The target is a YdhG-like domain-containing protein from Bacillota.

Target sequence: MEGNKQVFRSIDEYILQFSPAVQEKLNGLRKLIKESAPDAEEKISWQMPTFVFHGNLVHFAAHKKHIGFYPGASGIDAFKDKLSQYKGSKGAVQFPLDEPLPDELIKEIVRFRVAENKTEAEKKLKKKK

Starting minibinder sequence: QPFKSYRKFSKEEVSRLRKEFEEYRSLFSEEDANIIEDIFSLYEEDQGYLISYVREQIQKAAQ

Predicted structure:
């Protein structure tokens, strides 16, 4: 209501704001994530495309010259060596818009996060029983 | 238009907001804090809506 409540209601809506070239790259990334996490649900969180599987899985966003990919600190740490060529932060990595996405690396990271979230969900179920 | 409800923040405004965030940092999960930090680092590229959203979340946490 106040603030930015009407910015985006879906990943489709988010993607439509960009040029055709950026849309193609964003839809490509979305497809890679869906293929690697077929049971994940889509939402918008932090005003960014978000996939959810037993909690937040990954976020992504387009910026001026790069796509930000947010697999969380554990995802960044686990793939630190393979991500060393990219700029990033504790929970994010930047993929330049003028380069192909590293498709196989993205799939590896998403599958790692899926397994991690699944394990945590299984641990919670054991504790409740 | 997805950007109609935001305004661009100056470097000084972002710096003050970052200090405010540090005051309330413990109220955010590590995951959310890392996202907030990344958004701050990209403020020059942001057309204002990400920083506006961060400000709202900090204000909400402070209540």
């Amino acid at each position: 209501m106040e603030g930015n409540k009407q910015v985006f209601r879906s990943i489709d809506e988010y993607i439509l704001q960009f040029s055709p070239a950026v849309q193609e790259k964003l839809n490509g990334l979305r497809k890679l994530i869906k293929e690697s996490a077929p049971d994940a649900e889509e939402k918008i969180s932090w005003q960014m495309p978000t996939f959810v599987f037993h909690g937040n899985l990954v976020h992504f966003a387009a910026h001026k010259k790069h796509i930000g990919f947010y697999p969380g600190a554990s995802g960044i740490d686990a793939f630190k060596d393979k991500l060393s060529q990219y700029k990033g932060s504790k929970g994010a990595v930047q993929f330049p818009l003028d380069e192909p996405l590293p498709d196989e690396l993205i799939k590896e990271i998403v599958r790692f996060r899926v397994a991690e979230n699944k394990t945590e969900a299984e641990k919670k179920l054991k504790k409740k029983k | 238009q997805p950007f109609k409800s935001y305004r661009k923040f100056s470097k000084e405004e972002v710096s003050r907001l970052r200090k405010e965030f540090e005051e309330y940092r413990s109220l955010f999960s590590e995951e959310d804090a890392n996202i907030i930090e990344d958004i701050f680092s990209l403020y020059e590229e942001d057309q204002g809506y990400l920083i506006s959203y961060v400000r709202e979340q900090i204000q909400k946490a402070a209540q």

Every structure and effect described here is a computed prediction, and none rests on a binding measurement.

## Phe3→Thr

The binder mutation Phe3→Thr leaves predicted binding about the same. In the N-terminal loop, Phe3 rests against target Gln17, which the smaller threonine only grazes, so this contact seems to contribute little. The starting design is retained.

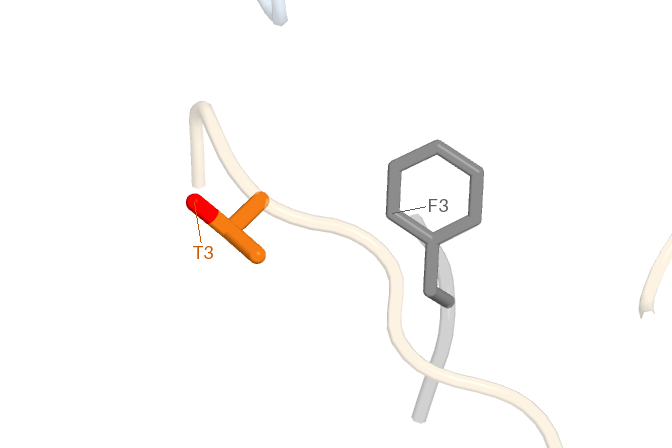
Phe3→Thr, with the old binder laid onto the new pose, the old side chain gray and the new one orange; target residues, blue in the close-ups, are too distant to be drawn here. Dashes in these pictures mark polar contacts in a single prediction; the text follows the consensus of the predictions, so the two can differ.

## Ile35→Leu

With Ile35→Leu, in the binder's second helix, the modelled interface improves. Leucine keeps isoleucine's contacts with target Trp46, Met48 and His59 and also reaches Tyr70. The pose shifts: binder Asp38 gains a hydrogen bond to the backbone of target Gly91, and binder Leu42 meets target Gly88. Meanwhile, binder Glu30, Glu31 and Asp32 lose their polar links to target Lys90, His59 and Trp46, respectively.

The two side chains are isomers, so shape is the likely cause: branching farther from the backbone may suit this largely aromatic patch. This mutant becomes the best design so far.

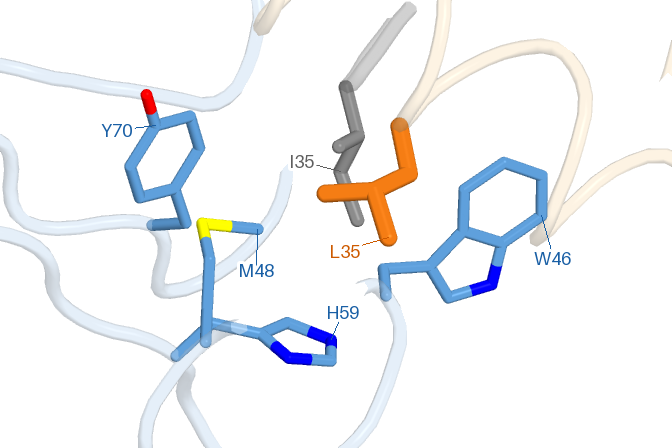
Ile35→Leu with target Trp46, Met48, His59 and Tyr70.

## Tyr49→Phe

Tyr49→Phe, in the third helix, has an essentially neutral predicted effect. In the current pose, tyrosine lies against target Gln47; phenylalanine keeps that contact and adds Phe8. The hydroxyl appears dispensable, but removing it brings no clear benefit, and Tyr49 stays.

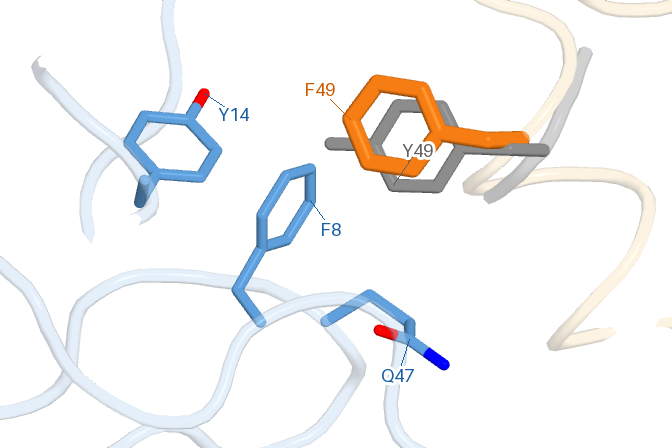
Tyr49→Phe with target Phe8, Tyr14 and Gln47.

## Tyr49→Lys

The Tyr49→Lys mutant is predicted to bind worse. Lysine gives up the contact with target Gln47 and merely brushes Gln6 and Phe8, while the neighboring binder residue Leu50 also loses Gln47. A flexible, charged chain is probably a poor substitute for the ring's nonpolar surface. The mutation is dropped.

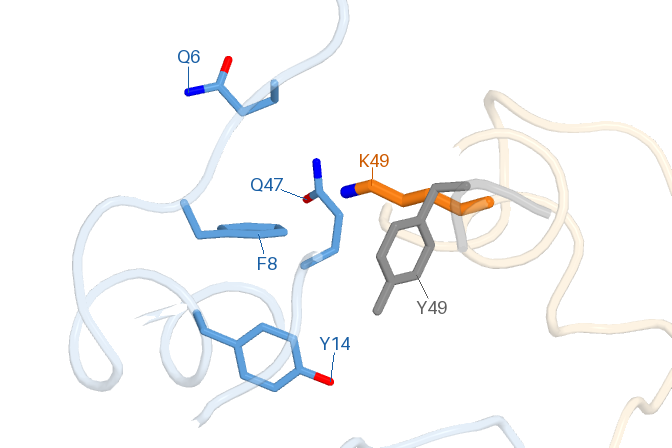
Tyr49→Lys with target Gln6, Phe8, Tyr14 and Gln47.

## Ile39→Lys

Ile39→Lys brings a large predicted loss and is discarded. From the second helix, isoleucine contacts target Met48. Lysine lies against Trp46 instead, and binder Leu50 loses Met48 as well. The likely cost is twofold: a compact hydrophobic group disappears, and a charge enters nonpolar surroundings.

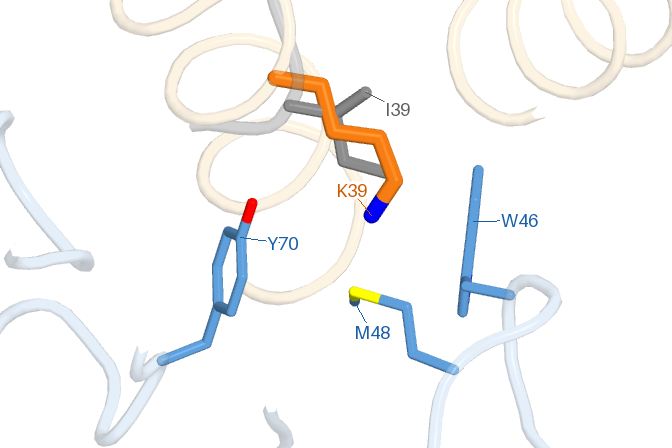
Ile39→Lys with target Trp46, Met48 and Tyr70.

## Asp38→Gln

The modelled interface deteriorates sharply with Asp38→Gln. Aspartate, in the second helix, sits against target Tyr70, Gly91 and Ala92 and forms hydrogen bonds with Ser89 and the Gly91 backbone. Glutamine still touches Tyr70 and Gly91 but loses Ala92 and those bonds. Farther along the binder, Asp46 and Gln47 lose contact with target Lys64 and His63, respectively.

A short carboxylate seems matched to this target loop in a way that a longer, neutral amide is not. Asp38 remains.

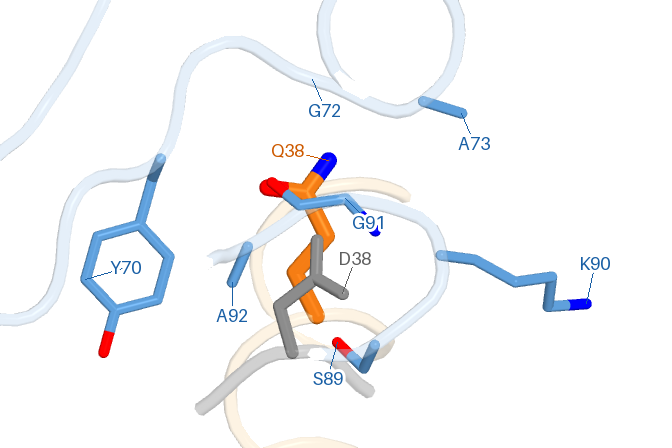
Asp38→Gln with target Tyr70, Ser89, Lys90, Gly91 and Ala92.

## Leu35→Phe

Leu35→Phe is predicted to impair binding severely and is not kept. The ring touches the same target residues as leucine: Trp46, Met48, His59 and Tyr70. Elsewhere, however, binder Asp46 no longer rests against target Lys64, nor binder Leu50 against target Gln47. The local contacts do not explain the loss, though a bulky, rigid ring may keep the rest of the binder from settling.

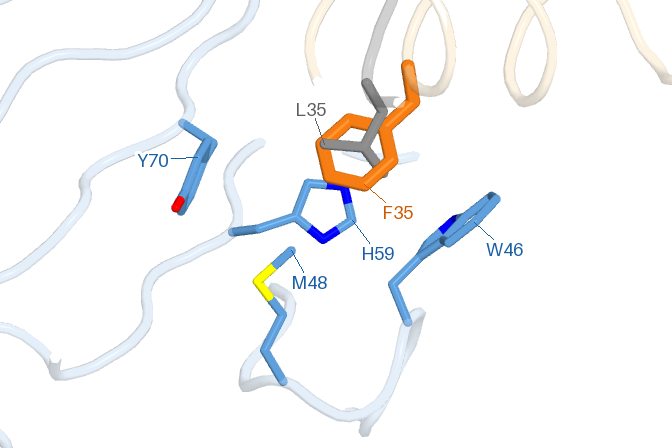
Leu35→Phe with target Trp46, Met48, His59 and Tyr70.

## Tyr49→Ile

For Tyr49→Ile, the predicted effect is positive. Where tyrosine contacts only target Gln47, isoleucine also engages Val7 and Phe8. One helical turn away, binder Tyr53 gains a hydrogen bond to target Gln6, although binder Pro2 and Leu35 lose target Phe18 and Met48, respectively.

A compact, branched hydrophobe apparently fits the target's N-terminal loop better than either aromatic ring or lysine. The best design so far now carries both Leu35 and Ile49.

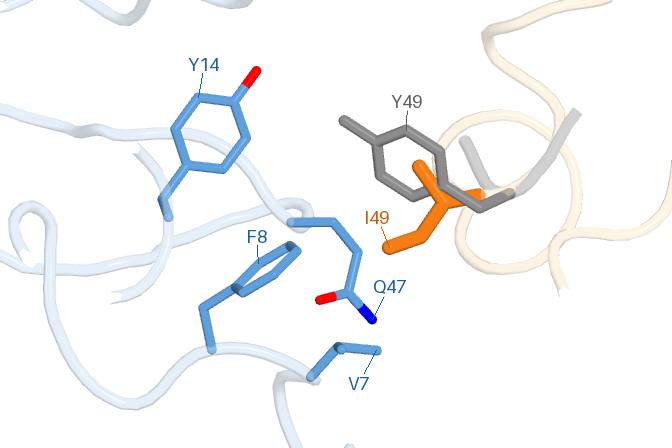
Tyr49→Ile with target Val7, Phe8, Tyr14 and Gln47.

## Asp38→Ser

The Asp38→Ser mutant is predicted to bind far worse and is set aside. Serine preserves the contacts with target Tyr70 and Gly91, including the backbone hydrogen bond, but loses Ala92 and the bond to Ser89. Binder Ile49 also parts from target Phe8. Being small and polar seems insufficient here: like glutamine, serine lacks the charge and the hold on Ser89.

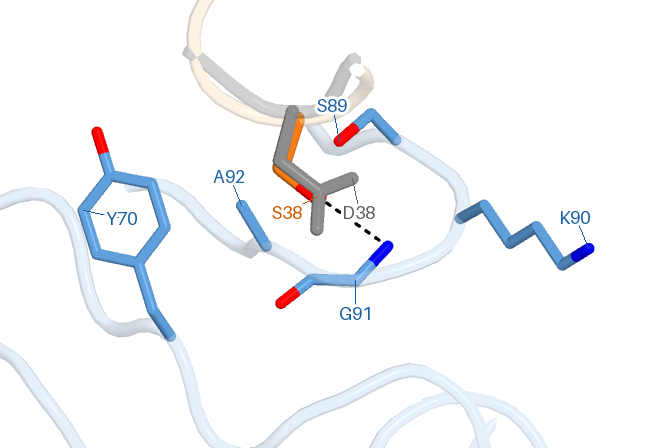
Asp38→Ser with target Tyr70, Ser89, Lys90, Gly91 and Ala92.

## Pro2→Leu

Predicted binding hardly changes with Pro2→Leu. Proline, in the N-terminal loop, has no persistent partner in this design, whereas leucine reaches target Phe8. Binder Glu45 gains a hydrogen bond to target His66 and takes over from binder Asp46 against target His63. These additions at the rim seem to offer no net advantage, so Pro2 stays.

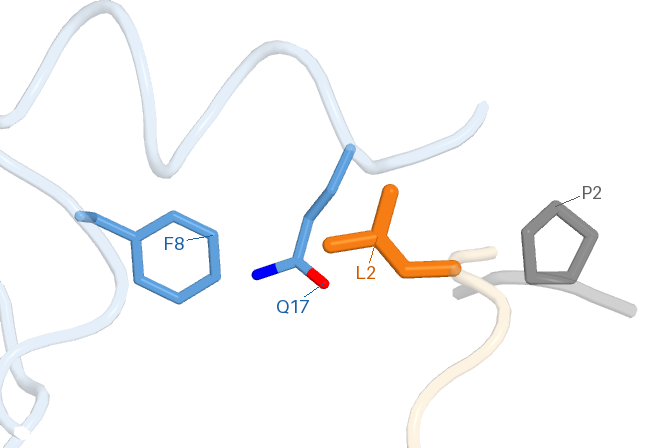
Pro2→Leu with target Phe8 and Gln17, the old binder laid onto the new pose.

## Ile39→Gly

With Ile39→Gly, the predicted effect is strongly negative. Isoleucine now only skims target Trp46, Met48 and Tyr70, yet without its side chain the pose moves. Binder Ile49 loses target Val7, Leu50 loses target Gln47, and Tyr53 loses its hydrogen bond to target Gln6.

Glycine leaves a gap and tends to destabilize helices. Together with the lysine result, this suggests that Ile39 supports the surrounding packing more than its light contacts imply. It is retained.

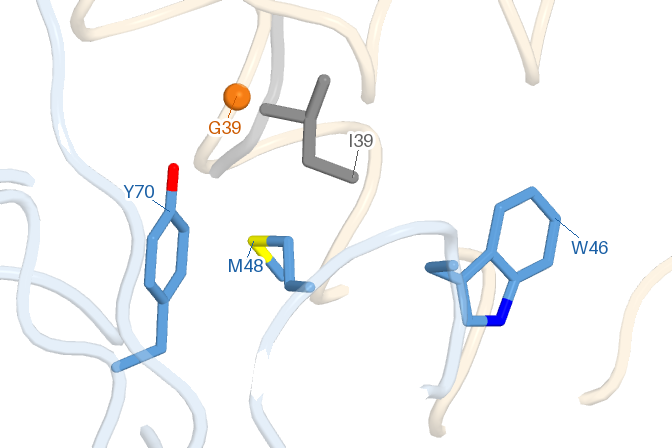
Ile39→Gly with target Trp46, Met48 and Tyr70.

## Asp32→Trp

Asp32→Trp, in the second helix, makes the modelled interface deteriorate markedly. Both side chains lie against target Trp46, so the large indole finds no new partner. Binder Tyr53 loses its bond to target Gln6, and binder Asp46 its contact with target His63. Crowding or the missing charge could be responsible, but the contacts leave the cause open. The mutant is not carried forward.

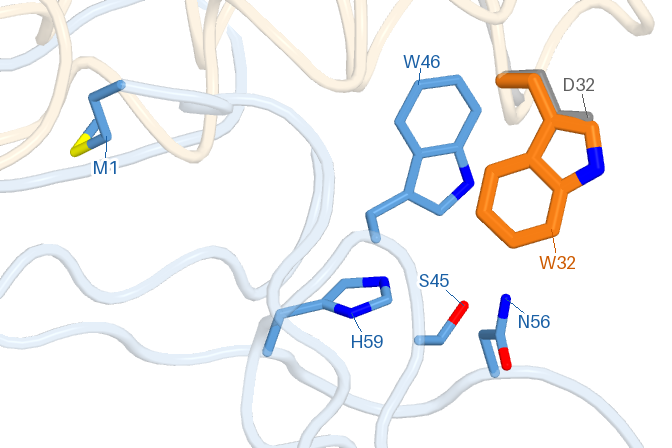
Asp32→Trp with target Ser45, Trp46, Asn56 and His59.

## Leu35→Met

The Leu35→Met mutant is predicted to bind about as well as the best design so far. Methionine keeps target Trp46, His59 and Tyr70 and recovers Met48. As the pose adjusts, binder Asn34 and Asp38 engage target Lys90, while binder Leu42 loses target Tyr70, Gly88 and Gln94. The site seems to accept a flexible hydrophobe of similar size, with gains and losses balancing. Leu35 remains.

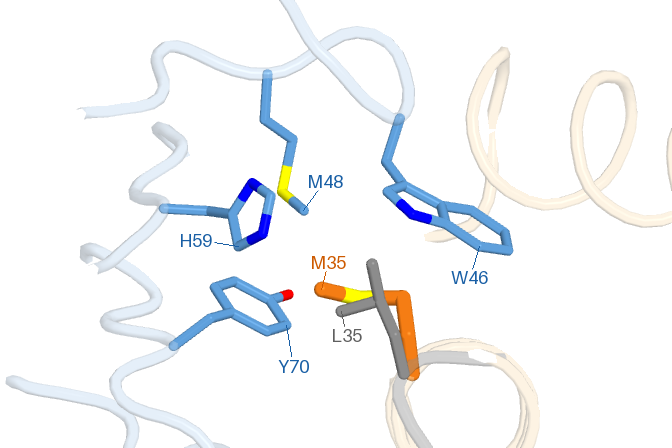
Leu35→Met with target Trp46, Met48, His59 and Tyr70.

## Leu35→Phe alongside Ile49

Made with Ile49 in place, Leu35→Phe again gives a large predicted loss. Phenylalanine gains target Met48 but loses Tyr70, and the binder shifts. Its Asp38 also leaves target Tyr70, and its Ile49 leaves target Val7 and Phe8. A penalty in both backgrounds strengthens the inference that the ring is too bulky, and leucine is kept.

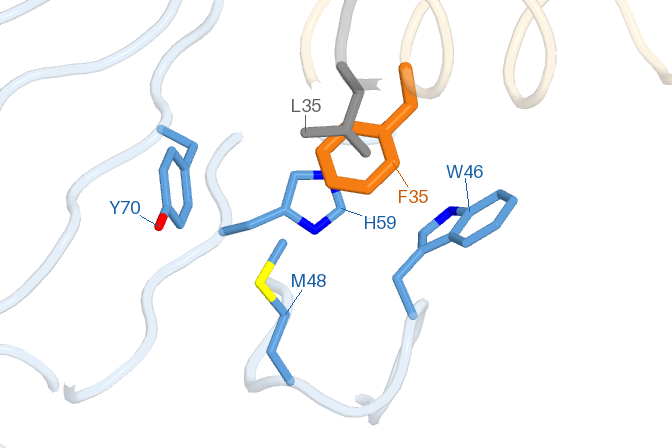
Leu35→Phe in the Ile49 design, with target Trp46, Met48, His59 and Tyr70.

## Leu35→Asn

Leu35→Asn is predicted to impair binding. Of leucine's target partners, asparagine retains Trp46 but not His59 or Tyr70. In the binder's third helix, Val54 and Gln57 lose target Trp46, and Tyr53 loses its bond to target Gln6. Asparagine branches much as leucine does, so the site probably needs nonpolar character as well as shape. The mutation is not adopted.

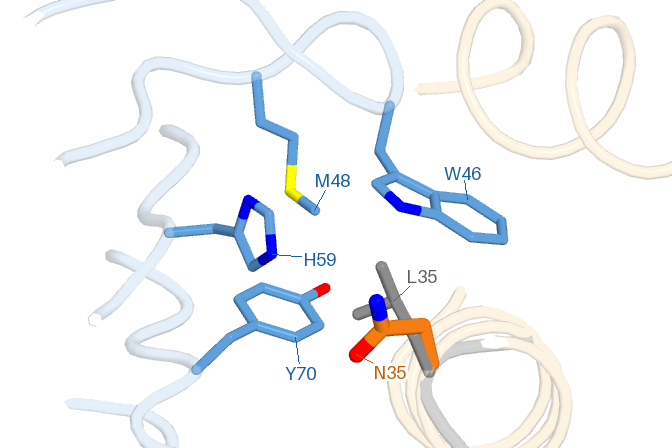
Leu35→Asn with target Trp46, Met48, His59 and Tyr70.

## Lys60→His

Lys60→His produces no appreciable predicted gain or loss. Near the end of the third helix, neither side chain makes lasting contact with the target, which presumably explains the tolerance. Lys60 stays.

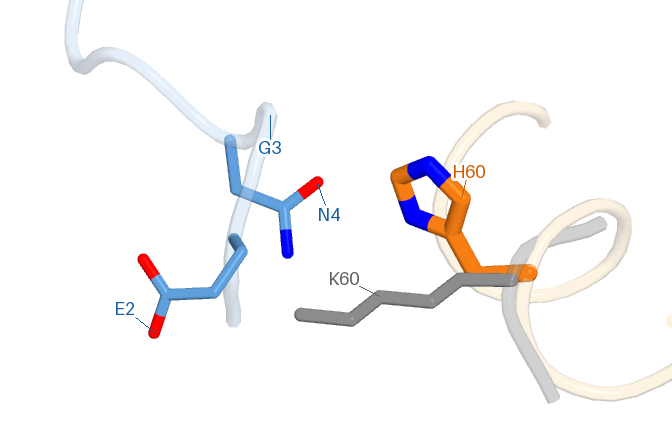
Lys60→His with target Glu2, Gly3 and Asn4.

## Leu50→Phe

With Leu50→Phe, the binder is predicted to bind much worse. Leucine, in the third helix, nestles against target Gln47 and Met48. Phenylalanine keeps both and extends to Ala61 and His63, but binder Tyr53 loses its hydrogen bond to target Gln6. Touching more of the target need not mean fitting it better, and the ring may overfill this space. Leu50 is retained.

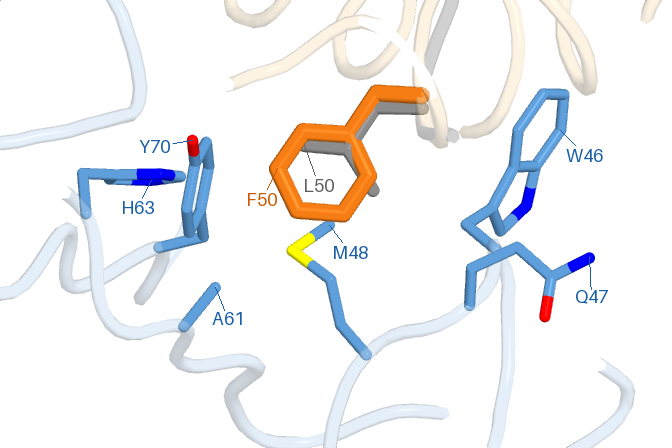
Leu50→Phe with target Gln47, Met48, Ala61 and His63.

## Asp38→Gln alongside Ile49

In the Ile49 background, Asp38→Gln is once more predicted to impair binding severely. Glutamine stays against target Tyr70 and Gly91 but forfeits Ala92 and the hydrogen bonds to Ser89 and the Gly91 backbone. Binder Ile49 loses target Val7, and both Ile49 and Leu50 lose target Gln47. The aspartate may thus help position the whole binder, and it remains in place.

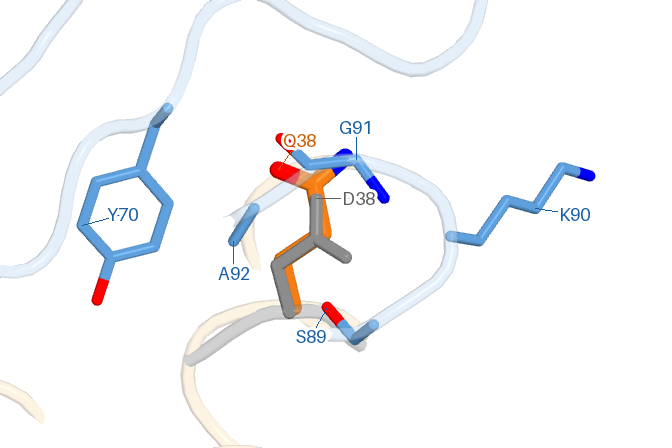
Asp38→Gln in the Ile49 design, with target Tyr70, Ser89, Gly91 and Ala92.

## What the target wants from a binder

The best design overall carries Ile35→Leu and Tyr49→Ile. It is predicted to bind far better than the starting design, and its interface is modelled with confidence.

Final sequence: QPFKSYRKFSKEEVSRLRKEFEEYRSLFSEEDANLIEDIFSLYEEDQGILISYVREQIQKAAQ

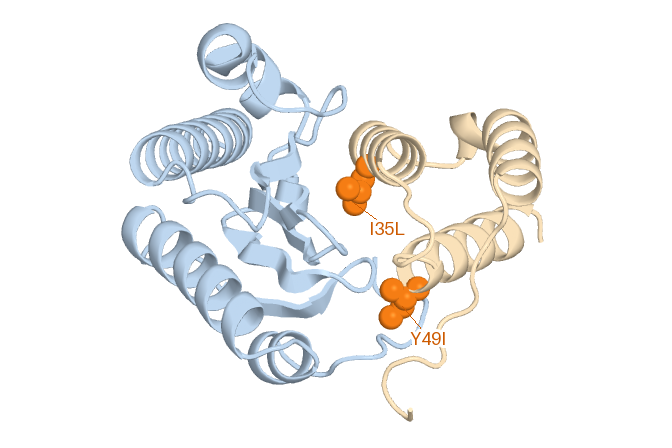
The final complex, with the target pale blue, the binder pale orange and the side chains that differ from the start shown as orange spheres.

The predictions favor medium-sized aliphatic side chains along the binder's second and third helices. Position 35 prefers leucine, or about equally methionine, against target Trp46, His59 and Tyr70. Position 49 prefers isoleucine against target Val7, Phe8 and Gln47. Ile39 and Leu50, both near target Met48, are best left intact. The key polar residue is binder Asp38, which hydrogen-bonds to target Ser89 and the Gly91 backbone.

Other binder residues complete the modelled interface, though no mutant tests them directly. Leu42 lies against target Tyr70 and the loop around Ser89, Asp46 meets target His63 and Lys64, and Tyr53 bonds to target Gln6. Ile36, Tyr53, Val54 and Gln57 gather around target Trp46.

The predictions argue against phenylalanine at binder positions 35 and 50, tryptophan in place of Asp32, lysine at 39 or 49, glycine at 39, asparagine at 35, and glutamine or serine at 38. The mutations tried at positions 2, 3 and 60 make little difference. What the predictions favor is well-fitted hydrophobic packing beside a precisely placed carboxylate.